The surface that the binder covers on this target, a bacterial DUF1820 domain-containing protein, is a patchwork of strands, loops and a short stretch of helix. Aromatic and aliphatic side chains lie there among acidic and basic ones. The binder is an antibody Fv.

Target sequence: MSKPRQIYKVIFLNNGKVYELYASHIYQSELYGFIEVEAFLFGERAQMVVDPSEERLKNEFAGVQRSFIPLHAVIRIDEVEKEGISKISEAGGSNVSAFPMPLGPGGKKS

Starting design: VH: EVQLVESGGGLVQPGGSLRLSCAASEISFSNSTIRWVRQAPGKGLEWVSDIFYRGTTRYADSVKGRFSISRDNSKNTMYLQMSDLRAEDTAVYYCARGQITPLFALAVWGQGTTVTVSS VL: DIQMTQSPASLSASVGDRVTISCQASQDILYFLNWYQHKPGRAPKLLIFDASRLHTGVPSRFSGSGSGTHFTLTISSLQPEDIATYYCLQLGSKTLTFGGGTKVEIK

The two are predicted to dock like this:
């Protein structure tokens, strides 16, 4: 009996924007500090998808076989039952934290 | 629940060879990075080797050239072929798997299999 | 390779005591550090990942802190079942390195 297809929702910060994408394959990269995301899922509906964000993302990732995403930029990864609509949004006025960073106040930048 | 089961441990003479297996149930091995970690008697944990989802392998310096890791995704099994075994390779060998959540931490471990290298 | 220096190598404490274990990395590993509990005859158990995040099912008396090169594991109120050896593990480089371990005993 074949196993169900895995679907992952990946939320990450890139260039001041929050990306929410769906993919079937995520791996720990042999490149230190990265994850690899491949097999991006954009709706294969017979009807036109009305979401402009998903169309922009579909175009941005057209021809991309694999993305290497810095682990510190990853906000969240969920295993989900069904793919949703991919989204891109501004990070907003408040910070969107992916992972703890070296502390700023008494902490020393390096 | 995910279970990892190591096997193939035993007594072997110095210079000998042994093949360890790590079998998984309930999940696909094909998307996983699988690792071997060992503990010699009276010593701490030591990373030995791992194999990435695409088959790329890494080895600790102490075993490089002597150990070979491989996987057979159709059998959900990882192997560690050990050659030119030395007394310092005596240890309990664990296989462990990173999960995507929590972010590739080694959260799933087997019970270990014991390798003894002795005259 | 990254060197991981863990201290103390062993400690004895009373039930209810606060226990702190530290790890020092030879270079900046950001927050790529996990803590494990290992009891004889059992598999290692993940306690803390990414320096400070509590793994599901781990009692809240365990906590982790730190980033960069210095990290701590704290047990706020030691319990009898916490007798074990504790290890840090760095995952921030091409290789994985465990600390030397800290054996925790009850007086």
């Amino acid at each position: 009996m074949s196993k169900p297809r895995q679907i992952y929702k990946v939320i990450f910060l890139n260039n001041g924007k929050v990306y929410e994408l769906y993919a079937s394959h995520i791996y720990q990269s042999e490149l230190y500090g990265f994850i690899e995301v491949e097999a991006f899922l954009f709706g294969e509906r017979a009807q036109m998808v009305v979401d402009p964000s998903e169309e922009r993302l579909k175009n941005e990732f057209a021809g991309v076989q694999r993305s290497f995403i810095p682990l510190h930029a990853v906000i969240r990864i969920d295993e989900v039952e069904k793919e949703g609509i991919s989204k891109i949004s501004e990070a907003g006025g408040s910070n969107v934290s992916a992972f703890p960073m070296p502390l700023g106040p008494g902490g020393k930048k390096s | 629940e995910v279970q990892l089961v190591e096997s193939g441990g035993g007594l072997v003479q110095p210079g000998g060879s042994l093949r360890l297996s790590c079998a998984a149930s309930e999940i696909s091995f094909s998307n996983s990075t699988i690792r071997w970690v060992r503990q010699a008697p009276g010593k701490g944990l030591e990373w030995v080797s791992d194999i990435f989802y695409r088959g790329t392998t890494r080895y600790a310096d102490s075993v490089k050239g002597r150990f070979s890791i491989s996987r057979d995704n159709s059998k959900n099994t990882m192997y560690l072929q050990m050659s030119d075994l030395r007394a310092e390779d005596t240890a309990v060998y664990y296989c462990a798997r990173g999960q995507i959540t929590p972010l590739f931490a080694l959260a799933v471990w087997g019970q270990g299999t014991t390798v003894t290298v002795s005259s | 390779d990254i060197q991981m220096t863990q201290s103390p190598a062993s400690l004895s404490a009373s039930v209810g005591d606060r226990v702190t274990i530290s790890c020092q990395a030879s270079q900046d590993i950001l927050y790529f550090l996990n803590w494990y509990q290992h009891k004889p005859g059992r598999a290692p158990k993940l306690l803390i990942f990414d320096a400070s995040r509590l793994h599901t099912g781990v009692p809240s008396r365990f906590s982790g802190s730190g980033s960069g090169t210095h990290f701590t594991l704290t047990i706020s109120s030691l319990q009898p079942e916490d007798i074990a050896t504790y290890y840090c593990l760095q995952l921030g480089s091409k290789t994985l390195t465990f600390g030397g371990g800290t054996k925790v005993e009850i007086k």

Every structure and binding effect described here is computed, and none has been measured. Antibody residues carry H: for the heavy chain or L: for the light chain, and target residues have no prefix. Numbering runs sequentially along each chain and follows no antibody scheme. Each candidate is made from the best design so far and compared with it.

The first candidate combines H:Y53R in CDR-H2, L:Y31H in CDR-L1 and L:L91F in CDR-L3, and predicted binding is stronger. The starting design has no reliable placement, but now H:R53 lies against Y27 and forms salt bridges with E36 and E38, despite the positive R66 nearby. L:H31 only grazes V74, and L:F91 makes no lasting contact. Charge pairing is a plausible source of the gain, though no swap is tested alone. All three are carried forward.

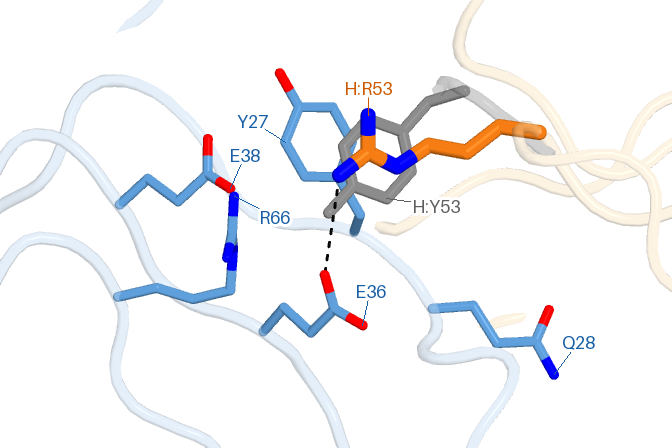
H:Y53R beside Y27, Q28, E36, E38 and R66, with the old side chain gray, the new one orange and target residues blue. These views use one predicted model apiece and draw its polar contacts as dashes; the text goes by what most predictions agree on, which may be fewer bonds.

H:F104L, in CDR-H3, is predicted to be advantageous. The phenylalanine rests on Q28, I35 and L71, while the leucine keeps Q28 and L71 and gives up I35. Since less contact does better, the smaller, more flexible side chain may simply fit more comfortably. The leucine is kept.

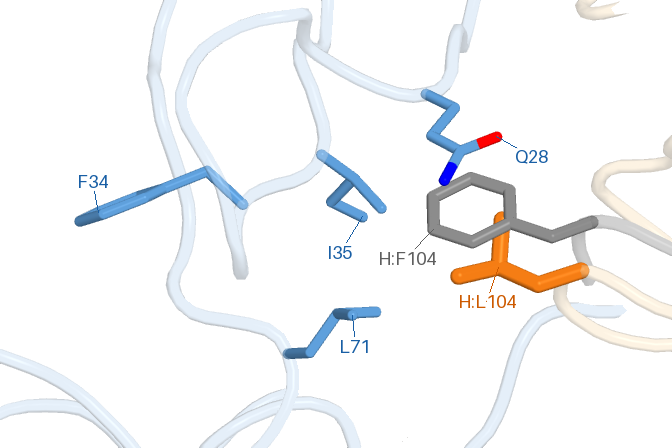
H:F104L with Q28, F34, I35 and L71.

With H:R54H in CDR-H2 and H:L104Y, predicted binding is much weaker, and the model can no longer place the antibody with confidence. H:R54 has a backbone hydrogen bond to E30 and salt bridges to E30 and E36, and a mostly neutral histidine is a poor substitute for its charge. Tyrosine also returns a ring to the spot where leucine outperforms phenylalanine. Either swap could be responsible.

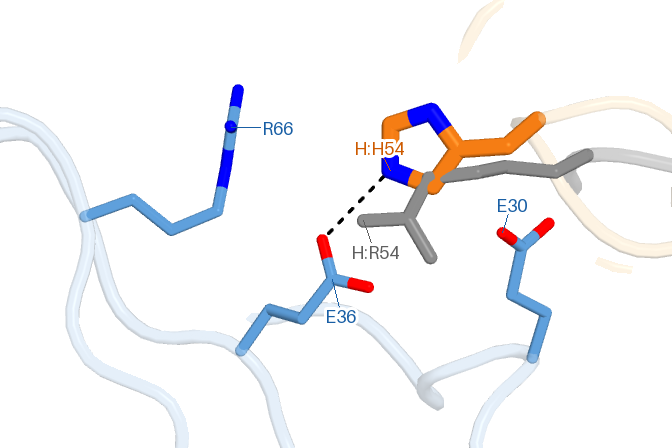
H:R54H with E30, E36 and R66.

The pairing of H:L103I in CDR-H3 with L:L30K in CDR-L1 is inferior by the score. Isoleucine retains the contact with L71 and adds I77, but lysine abandons the leucine's packing against H72 and F99. The antibody also shifts, and H:R54 loses its backbone hydrogen bond to E30. The added contact apparently does not cover these losses.

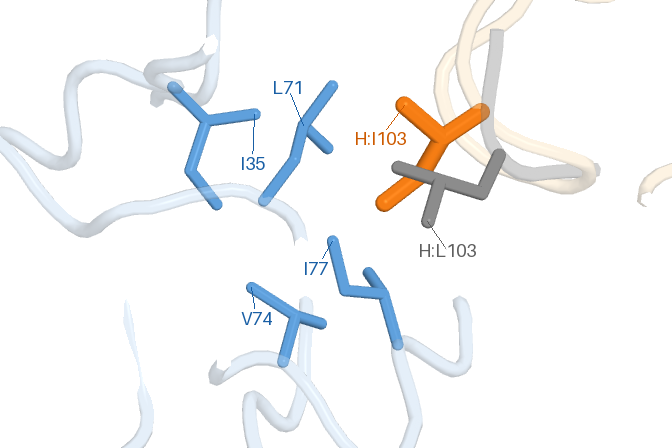
H:L103I with I35, L71, V74 and I77.

Together, H:R53S, H:L104T and the CDR-L3 swap L:S93R are predicted to be severely damaging, and no dependable binding mode remains. Serine cannot reproduce the salt bridges of H:R53 to E36 and E38. Threonine offers less nonpolar surface to L71, and a long arginine replaces a serine engaged in a backbone hydrogen bond with Y32. The cost cannot be divided among them.

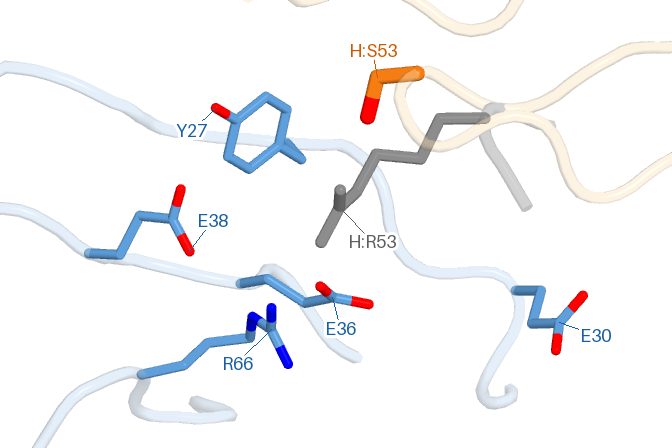
H:R53S with Y27, E30, E36, E38 and R66.

A candidate carrying H:N31A in CDR-H1, H:L103H and L:F32M in CDR-L1 is far inferior by the score. Its placement is uncertain, so only the old contacts offer clues: H:N31 sits on Y27, while H:L103 and L:F32 both lean on L71. Changing two partners of that leucine at once, one to a polar ring, may undermine a hydrophobic patch.

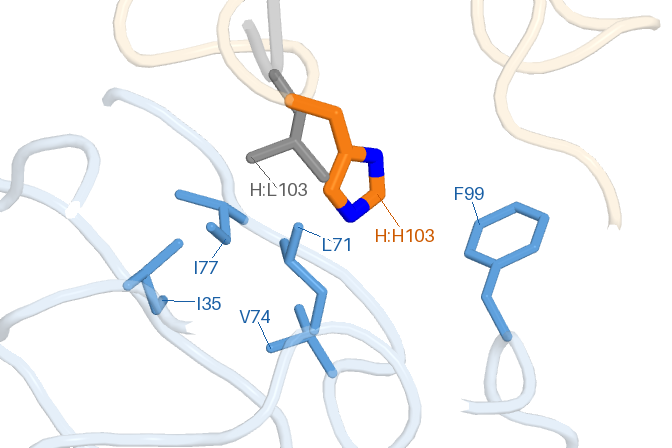
H:L103H with I35, L71, V74, I77 and F99.

Predicted binding is far weaker after H:F52D in CDR-H2 and L:F32L, and the complex has no convincing arrangement. The H:F52 ring lies across Q28, S29 and E30, so aspartate would remove that cover and bring a negative charge toward E30. The light-chain swap alters a partner of L71 at the same time.

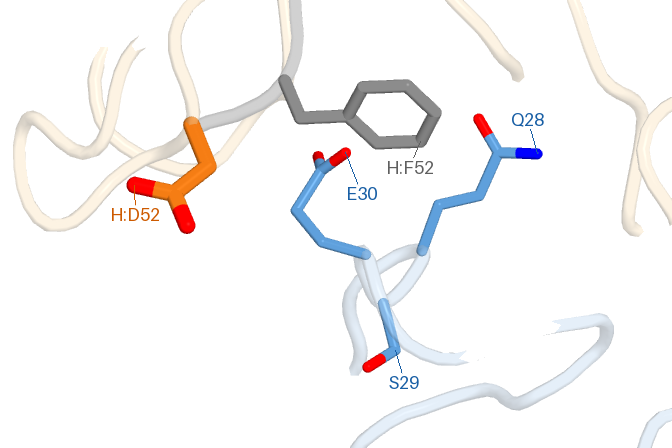
H:F52D with Q28, S29 and E30.

On its own, H:F52Q is predicted to be highly damaging. The model again fails to settle on a placement, although glutamine adds no charge. This suggests that the stretch from Q28 to E30, polar as it is, needs a nonpolar side chain laid over it.

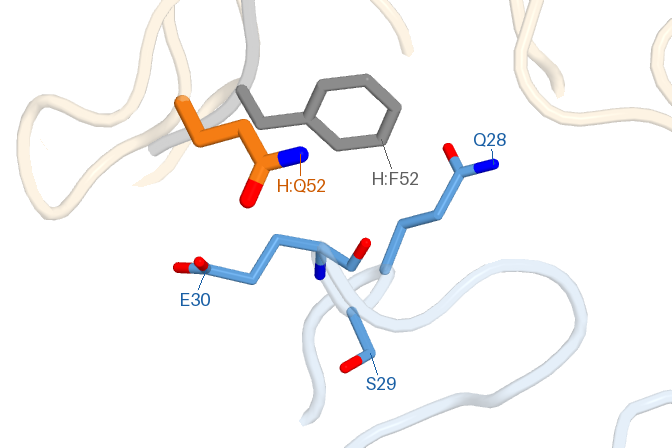
H:F52Q with Q28, S29 and E30.

The CDR-L1 swap L:D28L makes predicted binding weaker. The aspartate only brushes P100, and the leucine does no more with M101. Elsewhere H:T101 even gains a hydrogen bond to E79, so the contacts do not explain the decline.

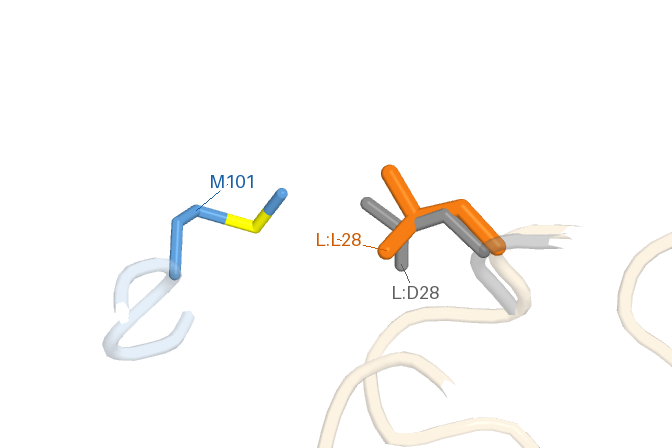
L:D28L near M101, with the old binder laid onto the new pose.

L:D28I combined with L:F32Y is inferior by the score and yields no trustworthy complex. Isoleucine, like leucine before it, replaces the peripheral aspartate with a hydrophobic group, while tyrosine adds a hydroxyl to the ring that meets L71. The previous candidate makes L:28 a suspect, but the tyrosine may contribute too.

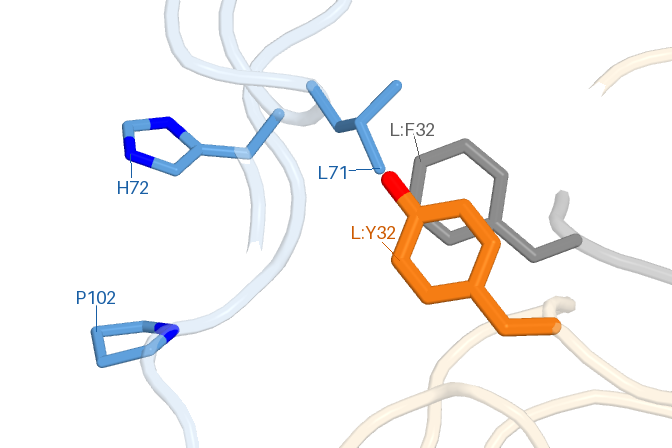
L:F32Y with L71, H72 and P102.

The set of H:N31W, H:T101Y in CDR-H3 and L:F32M is predicted to be damaging, with the antibody's position left unresolved. The compact H:T101 nestles against Y8, I77 and D78, and H:N31 against Y27. Large rings may crowd these sites, although the change beside L71 clouds that reading.

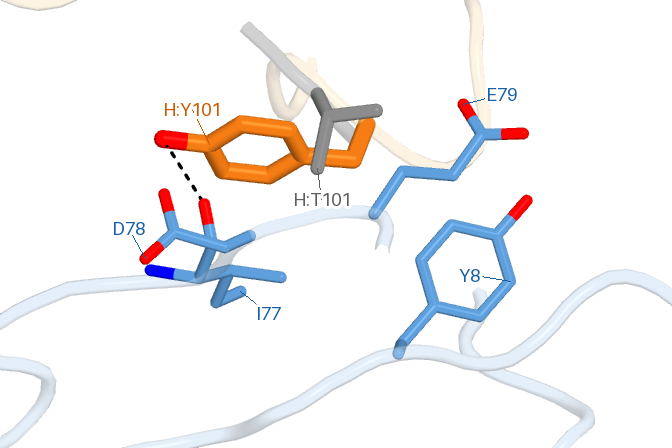
H:T101Y with Y8, I77, D78 and E79.

H:R54E and L:L30M together give weaker predicted binding and no reliable docking. Glutamate puts a negative charge where arginine pairs with E30 and E36, and the likely repulsion may outweigh any attraction to R66. Methionine also replaces the leucine that meets H72 and F99, so the charge reversal is not isolated.

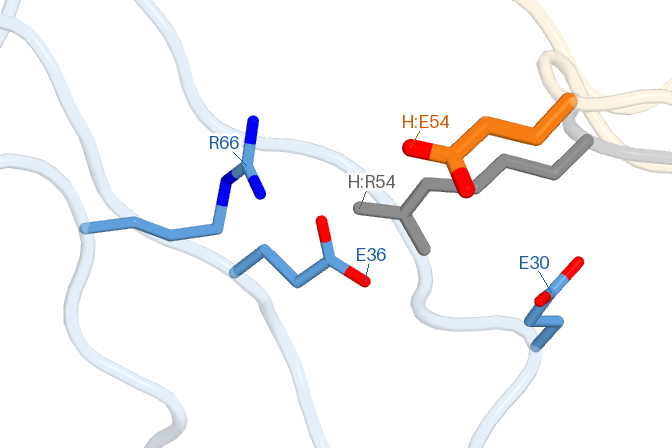
H:R54E with E30, E36 and R66.

A candidate with H:R35Q in CDR-H1 and H:R54K is superior by the score. Glutamine gives up the hydrogen bond from H:R35 to Q28. Lysine keeps the packing and backbone hydrogen bond at E30, still near R66, but loses both salt bridges, while H:R53 gains its own backbone hydrogen bond to E30. Those bridges are evidently dispensable in this setting, and the loop may sit better against E30. Both swaps enter the best design so far.

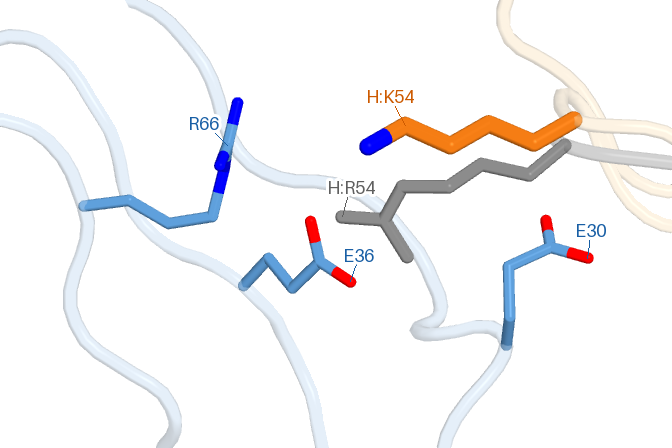
H:R54K with E30, E36 and R66.

H:F52L with L:F32L is predicted to be tolerated. H:L52 still covers Q28 and E30, though not S29. L:L32 loses the ring's contacts with L71 and H72, and elsewhere the L:R53 salt bridge to D78 and the L:K94 backbone hydrogen bond to Y32 disappear. Leucine's success in holding level, unlike aspartate or glutamine earlier, supports a need for nonpolar character at H:52. With no gain, the pair is not adopted.

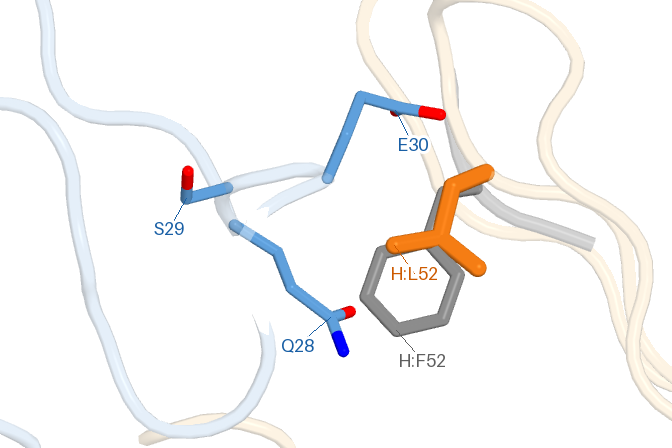
H:F52L with Q28, S29 and E30.

Predicted binding is about the same with L:F32L and the CDR-L3 swap L:K94E. L:L32 again has no lasting partner, while H:T101 picks up contact with E79. Glutamate preserves the lysine's packing and backbone hydrogen bond with Y32, as expected if that interaction depends little on charge. Neither swap is retained.

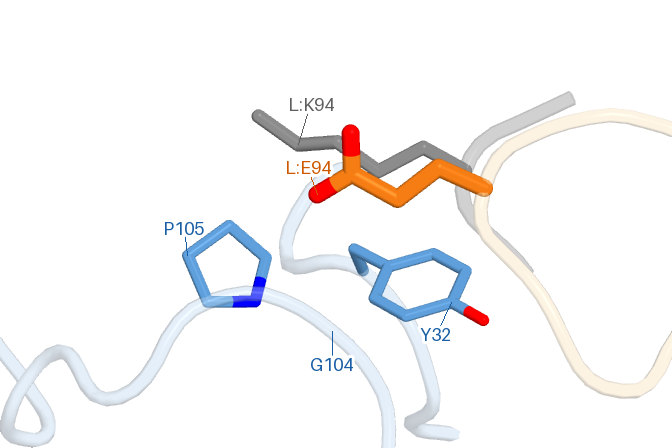
L:K94E with Y32, G104 and P105.

L:S93K is roughly even by the score. The serine's backbone hydrogen bond to Y32 gives way to a glancing contact from lysine. That bond seems to matter little by itself, and the serine stays for lack of any gain.

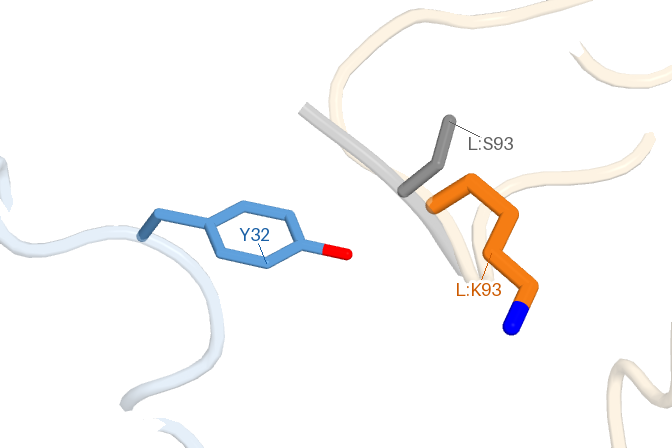
L:S93K with Y32.

The swap L:F91W is predicted to be damaging. Both rings make only marginal contact with L71, so the interface gives no clear reason. One possibility is that the larger indole strains the packing among the antibody's own loops.

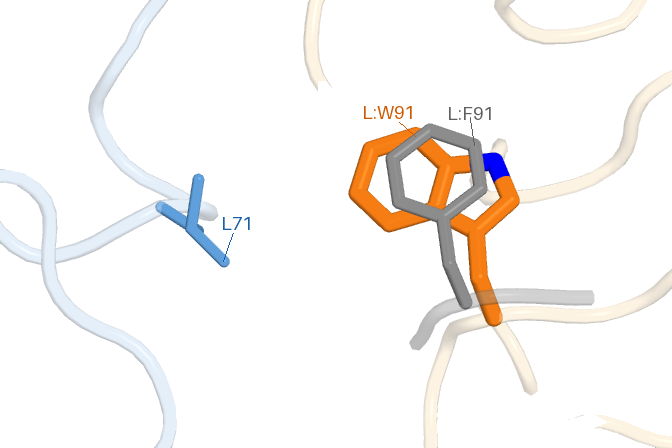
L:F91W with L71.

With H:A107G in CDR-H3 and L:F91H, predicted binding is stronger. Neither new residue has a persistent contact with the target, yet H:T101 gains packing against E79 and H:L103 against V74, while L:K94 loses its backbone hydrogen bond to Y32. The smaller side chains may let CDR-H3 settle differently, an indirect effect that cannot be assigned to either one. Both are kept.

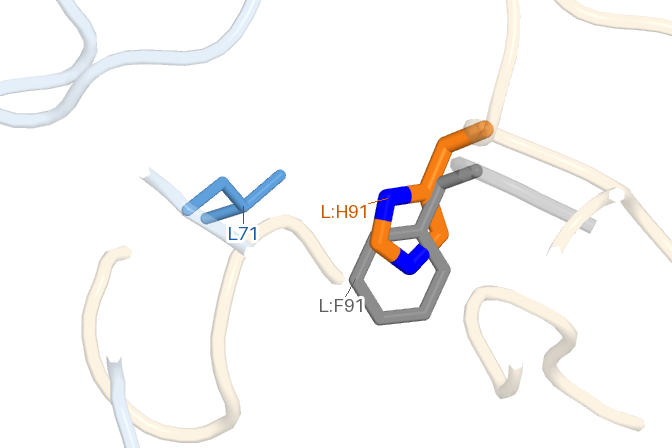
L:F91H with L71.

This candidate is the overall best. It carries H:R35Q, H:Y53R, H:R54K, H:F104L, H:A107G, L:Y31H and L:L91H, and its predicted binding is far stronger than that of the start, although confidence in the modelled interface is only moderate.

Final design: VH: EVQLVESGGGLVQPGGSLRLSCAASEISFSNSTIQWVRQAPGKGLEWVSDIFRKGTTRYADSVKGRFSISRDNSKNTMYLQMSDLRAEDTAVYYCARGQITPLLALGVWGQGTTVTVSS VL: DIQMTQSPASLSASVGDRVTISCQASQDILHFLNWYQHKPGRAPKLLIFDASRLHTGVPSRFSGSGSGTHFTLTISSLQPEDIATYYCLQHGSKTLTFGGGTKVEIK

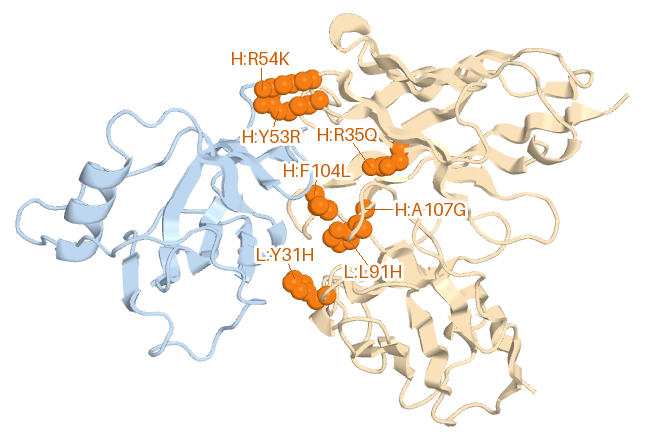
The whole final complex, with the target pale blue, the binder pale orange and side chains that differ from the start as orange spheres.

The predictions favor a binder that meets the segment from Y27 to E30 with both nonpolar cover and hydrogen bonds. H:52 suits phenylalanine or leucine, arginine at H:53 pairs with E36, and lysine at H:54 lies against E30. H:T33 bonds to Q28 and H:T56 to E30, though neither is varied here. Around L71 and I77, the favored CDR-H3 side chains are modest in size: the untested isoleucine at H:100, threonine at H:101, and leucines at H:103 and H:104.

The light chain completes the interface with L:L30 and L:H31 on F99, L:F32 on L71 and H72, and backbone hydrogen bonds from CDR-L3 to Y32, where there is some latitude in side-chain charge. The clearest things to avoid are a polar residue at H:52, phenylalanine at H:104, tryptophan at L:91 and leucine at L:28. Candidates that remove the positive charge at H:53 or H:54 also fare poorly in the predictions, though always in company with other swaps.